Mutational analysis of a minibinder against a Streptomyces YCII-related domain-containing protein

The binder covered a stretch of β-sheet on the target, a YCII-related domain-containing protein from Streptomyces, together with adjacent loops and a segment near the C-terminus. All structures and binding effects described here were predicted by computation, and none was measured.

Target sequence: MFLVHVPIRPRRPEAEIPDSAAELIALSCAGRDDFEHVSVHPHALPHPVIGFYVRAESLSEARAAALSLWRRASSNLVQLQGWEPLRAESPLFRPDLETGAP

Starting design, a helical minibinder of 92 residues: SDEEAFEILKLLIEEMMNLFIAFKKDKPPKKYIRLFIAVLEEMTAILKYISPEWLKKFFKELEPIDEDNLEEIYERFRKVLERYERIARKKR

Computed backbone of the complex, before any changes:
């Protein structure tokens, strides 16, 4: 199982993340066998972050699954259509931070 | 880079808090326990590059986690985040 962060950017300045976003995304994604859990970080900087917990064989597959899950949720939920995903990244596999080359 | 590392730390702490809330009523399934341990290990690795020694001690002390002290662990994480943000802001 992998955690994948998907930062999202507002398409318009008035876009808001609903208080129930995590529940709505979870309901939309519940039919997918690769979906485990979702977290929403509405105050993350510089952009809000959606955390997808996914079943995958690799990080590459997990990143693709997270973006696919976002597309499923945003297509079904008008409240999310004001937001676009920037990328899929794993906070648990950050080689640039772990090398800590002094 | 320090600011990027602090934002990652805040997100990882928030992820851990969300998992504790989600499983407060029951023991988490083994798949979530393993993910939670991986989150703690990643936070420890990140903290080696950016954090004071007391933060390293704090995360080391969290390794024995059980559901009977979830509220205490939750409060300790919240305090760690608040203290770390104060230290980071002063260093700017």
């Amino acid at each position: 199982m992998f955690l994948v962060h998907v930062p999202i950017r507002p398409r318009r300045p008035e876009a808001e993340i609903p208080d129930s976003a995590a529940e709505l995304i979870a309901l939309s994604c519940a039919g997918r066998d690769d979906f485990e859990h979702v977290s929403v970080h509405p105050h993350a900087l510089p952009h809000p972050v959606i955390g997808f917990y996914v079943r995958a064989e690799s990080l590459s597959e997990a990143r693709a699954a997270a973006l696919s899950l976002w597309r499923r949720a945003s297509s079904n939920l008008v409240q999310l259509q004001g937001w676009e995903p920037l990328r899929a990244e794993s906070p648990l596999f950050r080689p640039d931070l772990e090398t800590g080359a002094p | 880079s320090d600011e990027e590392a602090f934002e990652i730390l805040k997100l990882l702490i928030e992820e851990m808090m969300n998992l504790f809330i989600a499983f407060k009523k029951d023991k988490p399934p083994k798949k979530y326990i393993r993910l939670f341990i991986a989150v703690l290990e990643e936070m420890t690795a990140i903290l080696k590059y950016i954090s004071p020694e007391w933060l390293k001690k704090f995360f080391k002390e969290l390794e024995p986690i059980d559901e009977d002290n979830l509220e205490e662990i939750y409060e300790r994480f919240r305090k760690v985040l608040e203290r770390y943000e104060r230290i980071a802001r002063k260093k700017r």

Each variant was made from, and compared with, the best design so far, called the template. All mutations were in the binder, whose first two helices formed the interface.

Variant 1. E14Y/E15F was computed to be strongly unfavorable. In helix 1 of the template, both glutamates hydrogen-bonded to target H41, and E15 also bonded to target H5, S39 and Y53 while resting against L3. The variant could not be placed reliably on the target. Bulky rings probably fitted this polar cluster poorly.

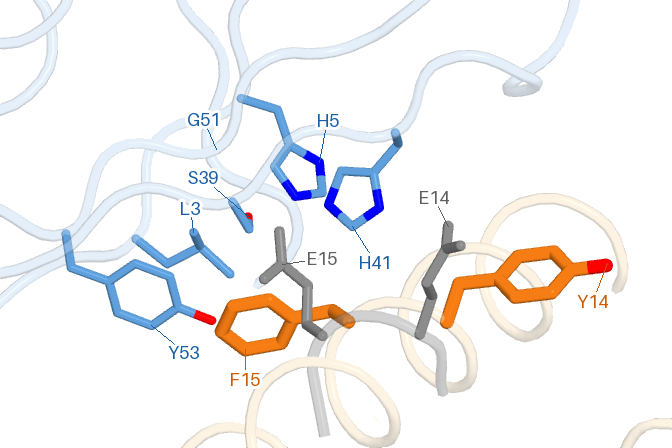
E15F and E14Y overlaid on the template pose near target H5, S39, H41 and Y53, with old side chains gray, new ones orange and target residues blue. Here and below, any dashes link polar atoms that lie close in one sampled model; the discussion ignores those that don't recur across predictions.

Variant 2. With E7A/E15M, predicted binding was greatly reduced, and no dependable binding mode emerged. Binder E7 had only grazed target L45, so the loss of E15 was the likelier cause. Methionine has a similar reach but cannot replace the hydrogen bonds of a carboxylate.

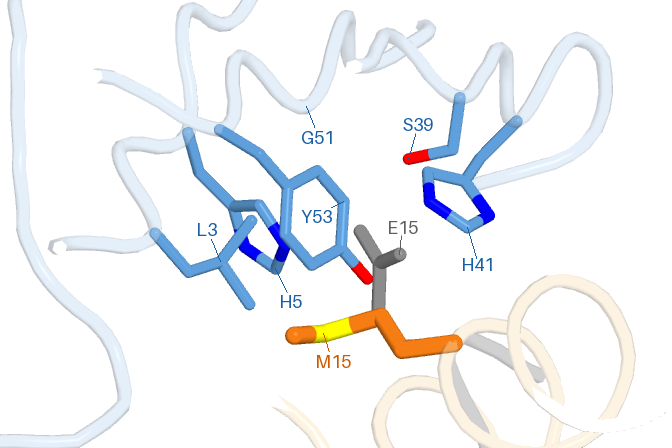
E15M overlaid on the template pose near target H5, S39, H41 and Y53.

Variant 3. E15T/K31Q was expected to hurt severely, and its placement was uncertain. K31, in helix 2, had made only marginal contact with target E36. Threonine at binder position 15 is polar, but was probably too short to span the partners of the glutamate.

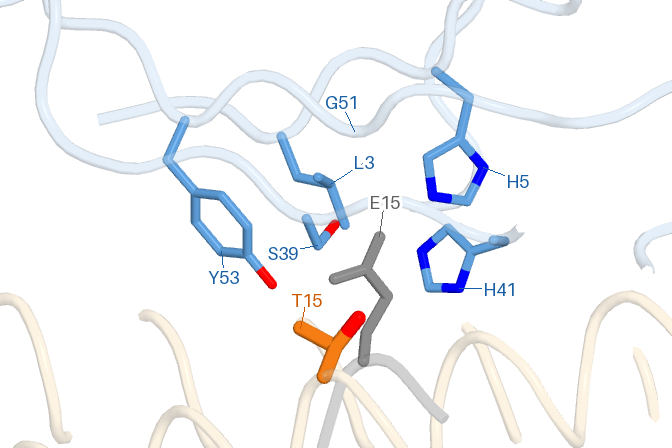
E15T overlaid on the template pose near target H5, S39, H41 and Y53.

Variant 4. E4R/L11Y sharply reduced predicted binding and left the complex ill defined. In helix 1, E4 had formed a salt bridge with target R94 while lying near D96, and L11 had packed against target H5 and H41. Repulsion from R94 or crowding by the tyrosine could each have contributed.

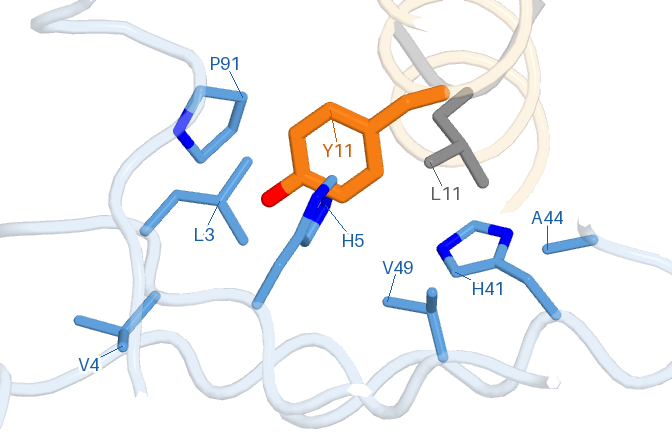
L11Y overlaid on the template pose near target H5, H41, A44 and V49.

Variant 5. L35D/V39A was computed to be unfavorable, with no trustworthy bound arrangement. In helix 2, L35 had lain against target M1 and Y53, whereas V39 had no consistent partner. A charge on this hydrophobic patch was a plausible cause, although the smaller alanine might also have loosened packing.

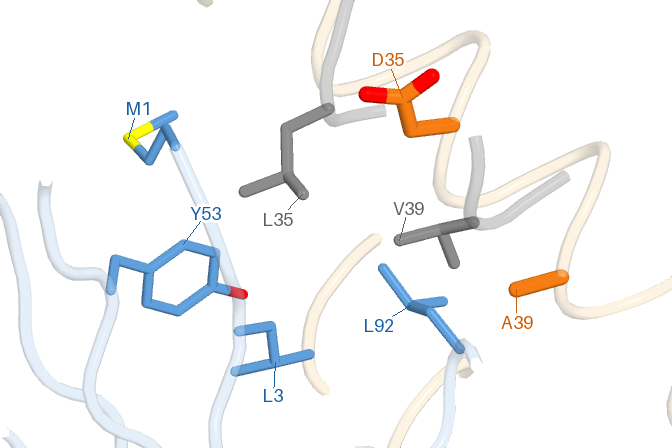
L35D and V39A overlaid on the template pose near target M1, L3, Y53 and L92.

Variant 6. Predicted binding was much reduced by E15S/Y32Q, which again yielded no reliable complex. Y32, in helix 2, had no persistent target contact. A small serine probably could not reproduce the hydrogen bonding of binder E15.

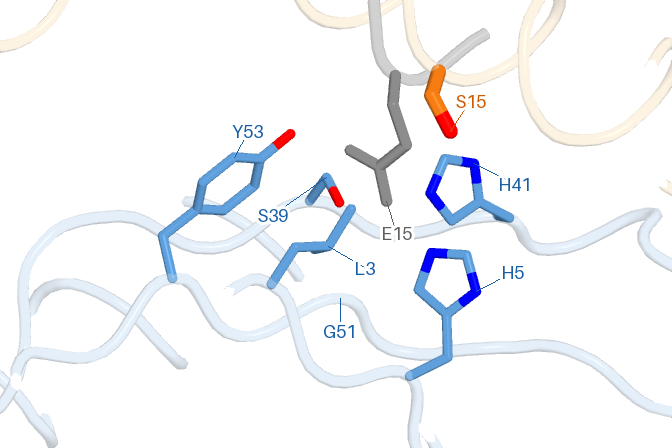
E15S overlaid on the template pose near target H5, S39, H41 and Y53.

Variant 7. E15D/E42N improved predicted binding and became the template. Binder D15 kept the hydrogen bonds to target H5, S39 and H41 and the packing against L3, but lost contact with Y53. In helix 2, E42 had lain against target P91 and L92; N42 stayed on P91 and gained a hydrogen bond to the target backbone at L3. A shorter carboxylate thus appeared sufficient at position 15, while the amide at 42 could donate a hydrogen bond as glutamate could not. Their separate contributions were not resolved.

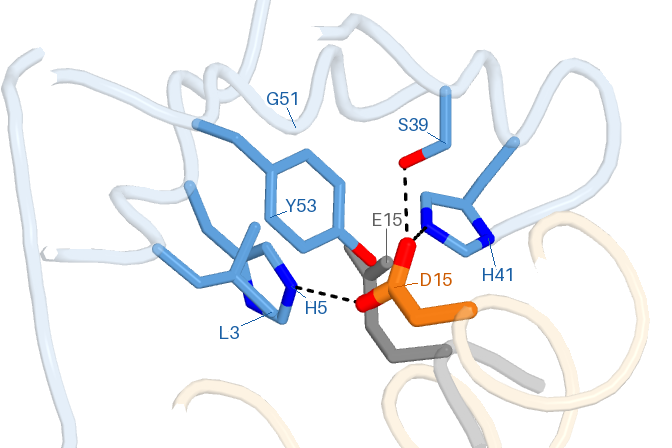
E15D beside target L3, H5, S39, H41 and Y53.

Variant 8. E4Y/D15S was expected to hurt. Binder S15 only brushed target S39, H41 and Y53, without the hydrogen bonds of the aspartate. Y4 removed a negative charge near target D96 but largely lost the packing of E4 against L97. Any electrostatic relief seemed too small to offset these losses.

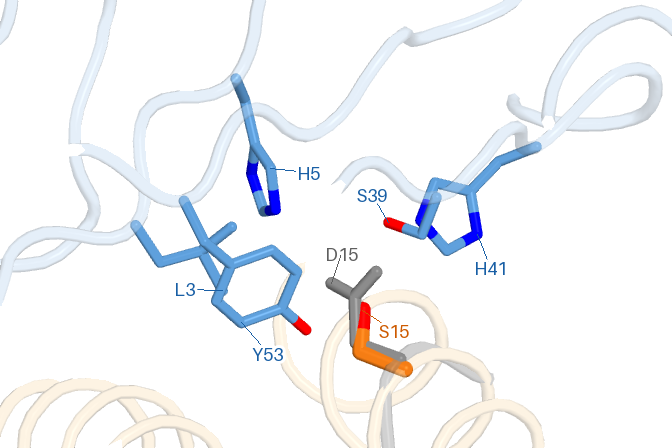
D15S beside target H5, S39, H41 and Y53.

Variant 9. For E4D/D15L, predicted binding was heavily reduced and the binder had no well-defined position. D4 preserved the charge near target D96 with less reach toward L97. Leucine resembles aspartate in shape but cannot hydrogen-bond to target H5, S39 or H41, suggesting that shape alone was insufficient at binder position 15.

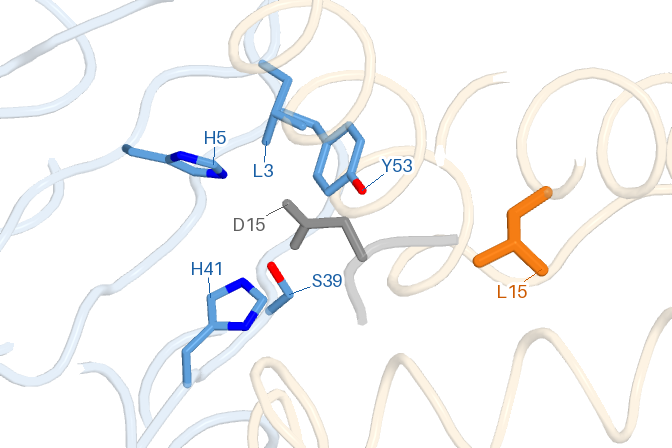
D15L overlaid on the template pose near target H5, S39, H41 and Y53.

Variant 10. L19I/R34M left predicted binding essentially unchanged, and the template was kept. In helix 1, I19 lost the contact that L19 had made with target Y53. In helix 2, M34 grazed target M1 just as R34 had. Both positions appeared peripheral.

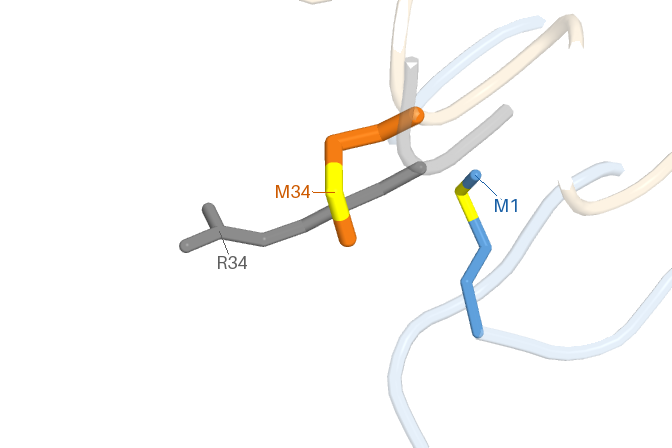
R34M beside target M1.

Variant 11. L35I/A38V was computed to be favorable and was carried forward. In helix 2, I35 retained packing against target H37 and Y53 but gave up M1, while V38 kept the alanine's contact with M1 and added Y53. Together the β-branched side chains may have fitted this patch more closely. Binder E7 and K31 also gained hydrogen bonds to the target backbone, at L45 and E36 respectively.

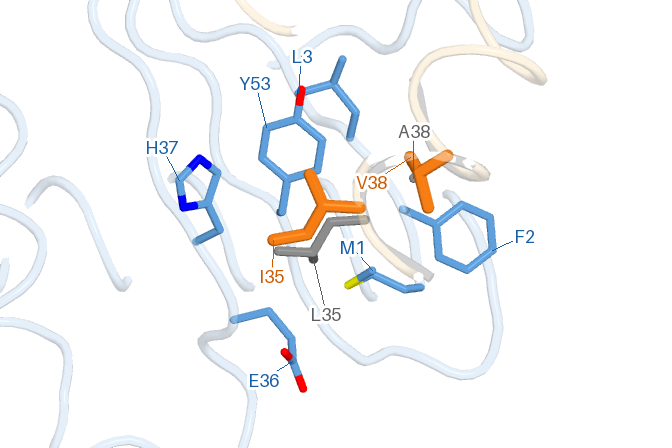
L35I and A38V beside target M1, L3, H37 and Y53.

Variant 12. L11T/D15T was expected to hurt badly, and no convincing complex was obtained. In the current template, L11 packed against target H5, H41, A44 and V49, and D15 hydrogen-bonded to target S39, H41 and Y53. The threonines probably weakened a hydrophobic contact and the neighboring polar network at once.

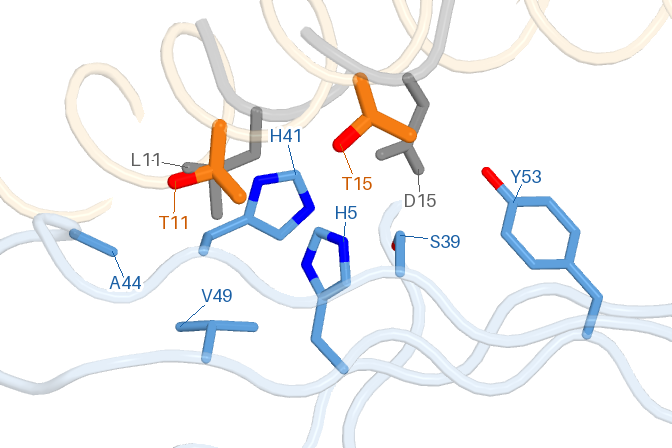
L11T and D15T overlaid on the template pose near target H5, S39, H41, V49 and Y53.

Variant 13. Predicted binding was reduced with A45M/I46F. In helix 2, M45 contacted target L92 as the alanine had, and F46 kept the isoleucine's contact with target P91 while also reaching R94 and L97. The added contacts did not explain the decline, though the extra bulk may have been awkward to accommodate.

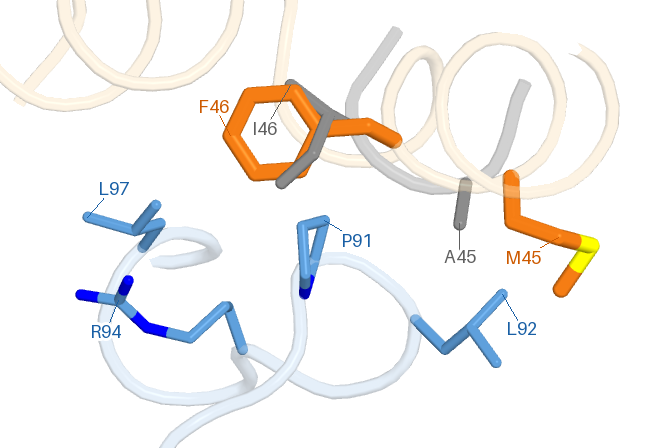
I46F and A45M beside target P91, L92, R94 and L97.

Variant 14. E7L/E14K was computed to be about neutral and was not adopted. Binder L7 lost the hydrogen bond to the backbone of target L45, and K14 lost the one to target H41; each now only skimmed its partner. Binder L12 gained packing against target P91. Either the lost bonds mattered little or this packing compensated for them.

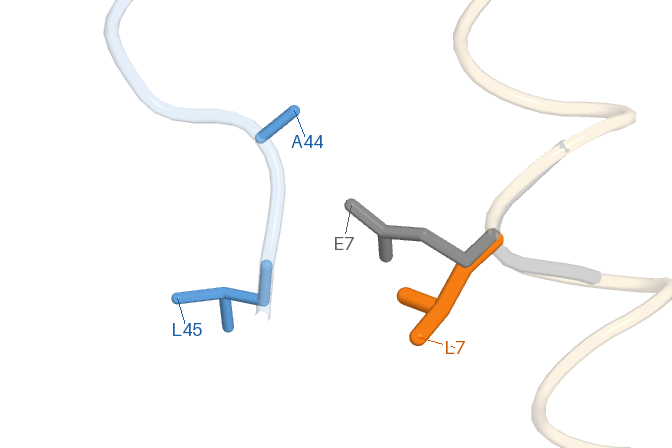
E7L beside target A44 and L45.

Variant 15. L19V/I87E was expected to help, and it replaced the template. Neither position 19 in helix 1 nor position 87 in helix 4 contacted the target consistently, before or after mutation, and binder K31 lost its hydrogen bond to the backbone of target E36. The contacts therefore did not account for the gain, which may have arisen within the binder itself.

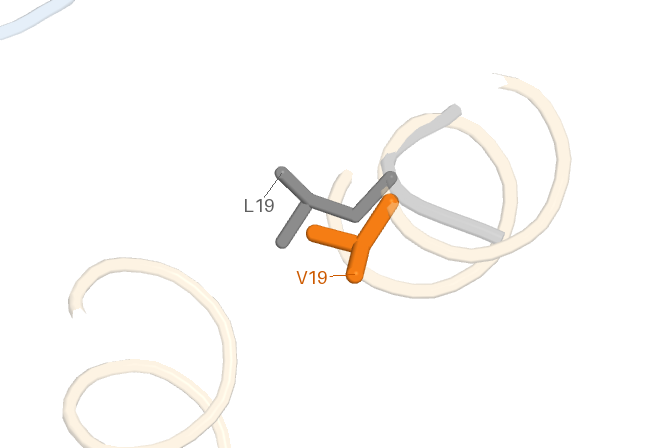
L19V, with no target residue near enough to be drawn.

Variant 16. With N18S/F23L, predicted binding was about the same, so the template stood. Both helix 1 positions lacked stable target contacts with either side chain. Binder E7 lost its packing against target A44 at no evident cost.

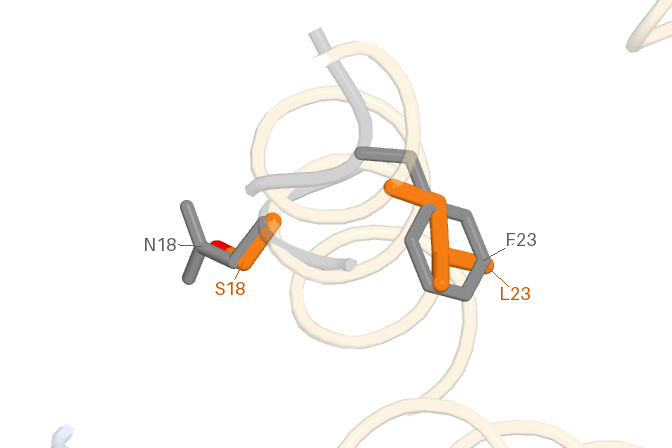
N18S and F23L, with no target residue near enough to be drawn.

Variant 17. N18S/S51K made no appreciable difference to predicted binding and was not retained. Neither binder position 18 nor position 51, in the loop after helix 2, engaged the target steadily, and the added positive charge found no lasting partner.

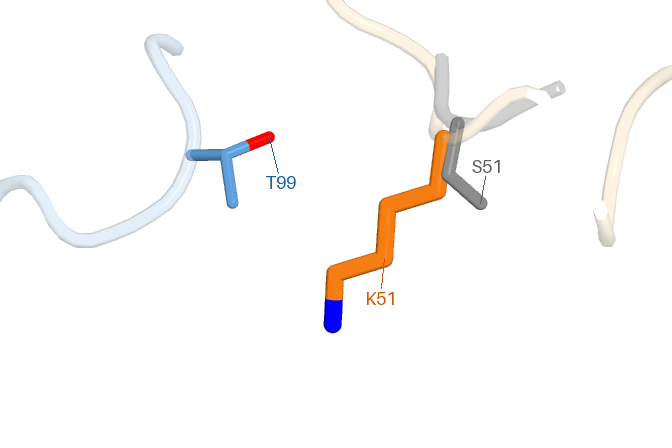
S51K near target T99.

The best design was variant 15, which carried E15D/L19V/L35I/A38V/E42N/I87E. Its predicted binding was greatly improved over the starting design, and its interface was modelled with confidence.

Final design: SDEEAFEILKLLIEDMMNVFIAFKKDKPPKKYIRIFIVVLENMTAILKYISPEWLKKFFKELEPIDEDNLEEIYERFRKVLERYEREARKKR

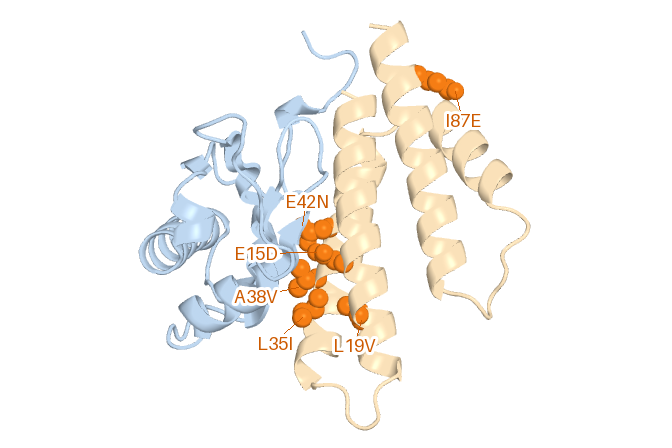
The final complex, with the target pale blue, the binder pale orange and side chains that differ from the starting design shown as orange spheres.

The predictions favored, above all, a carboxylate at binder position 15, facing target H5, S39, H41 and Y53. The best designs had aspartate there, and every variant with an uncharged replacement fared worse, although each also carried a second mutation. Beside it, they favored leucine at binder position 11, packed against target H5, H41, A44 and V49, over tyrosine or threonine.

On helix 2, the predictions favored compact hydrophobic side chains, I35 and V38, over the patch formed by target M1, L3, H37 and Y53, and a neutral amide, N42, between target L3, P91 and L92. Binder E4, I8, A45, I46 and Y49 covered the target segment from P91 to E98, with E4 paired to R94. Binder positions 7, 14, 18, 23, 34 and 51 tolerated the substitutions tried. The changes to avoid, on these predictions, were loss of the carboxylate at 15 and, less certainly, a charge at 35, a positive charge at 4, and added bulk at 11, 45 or 46.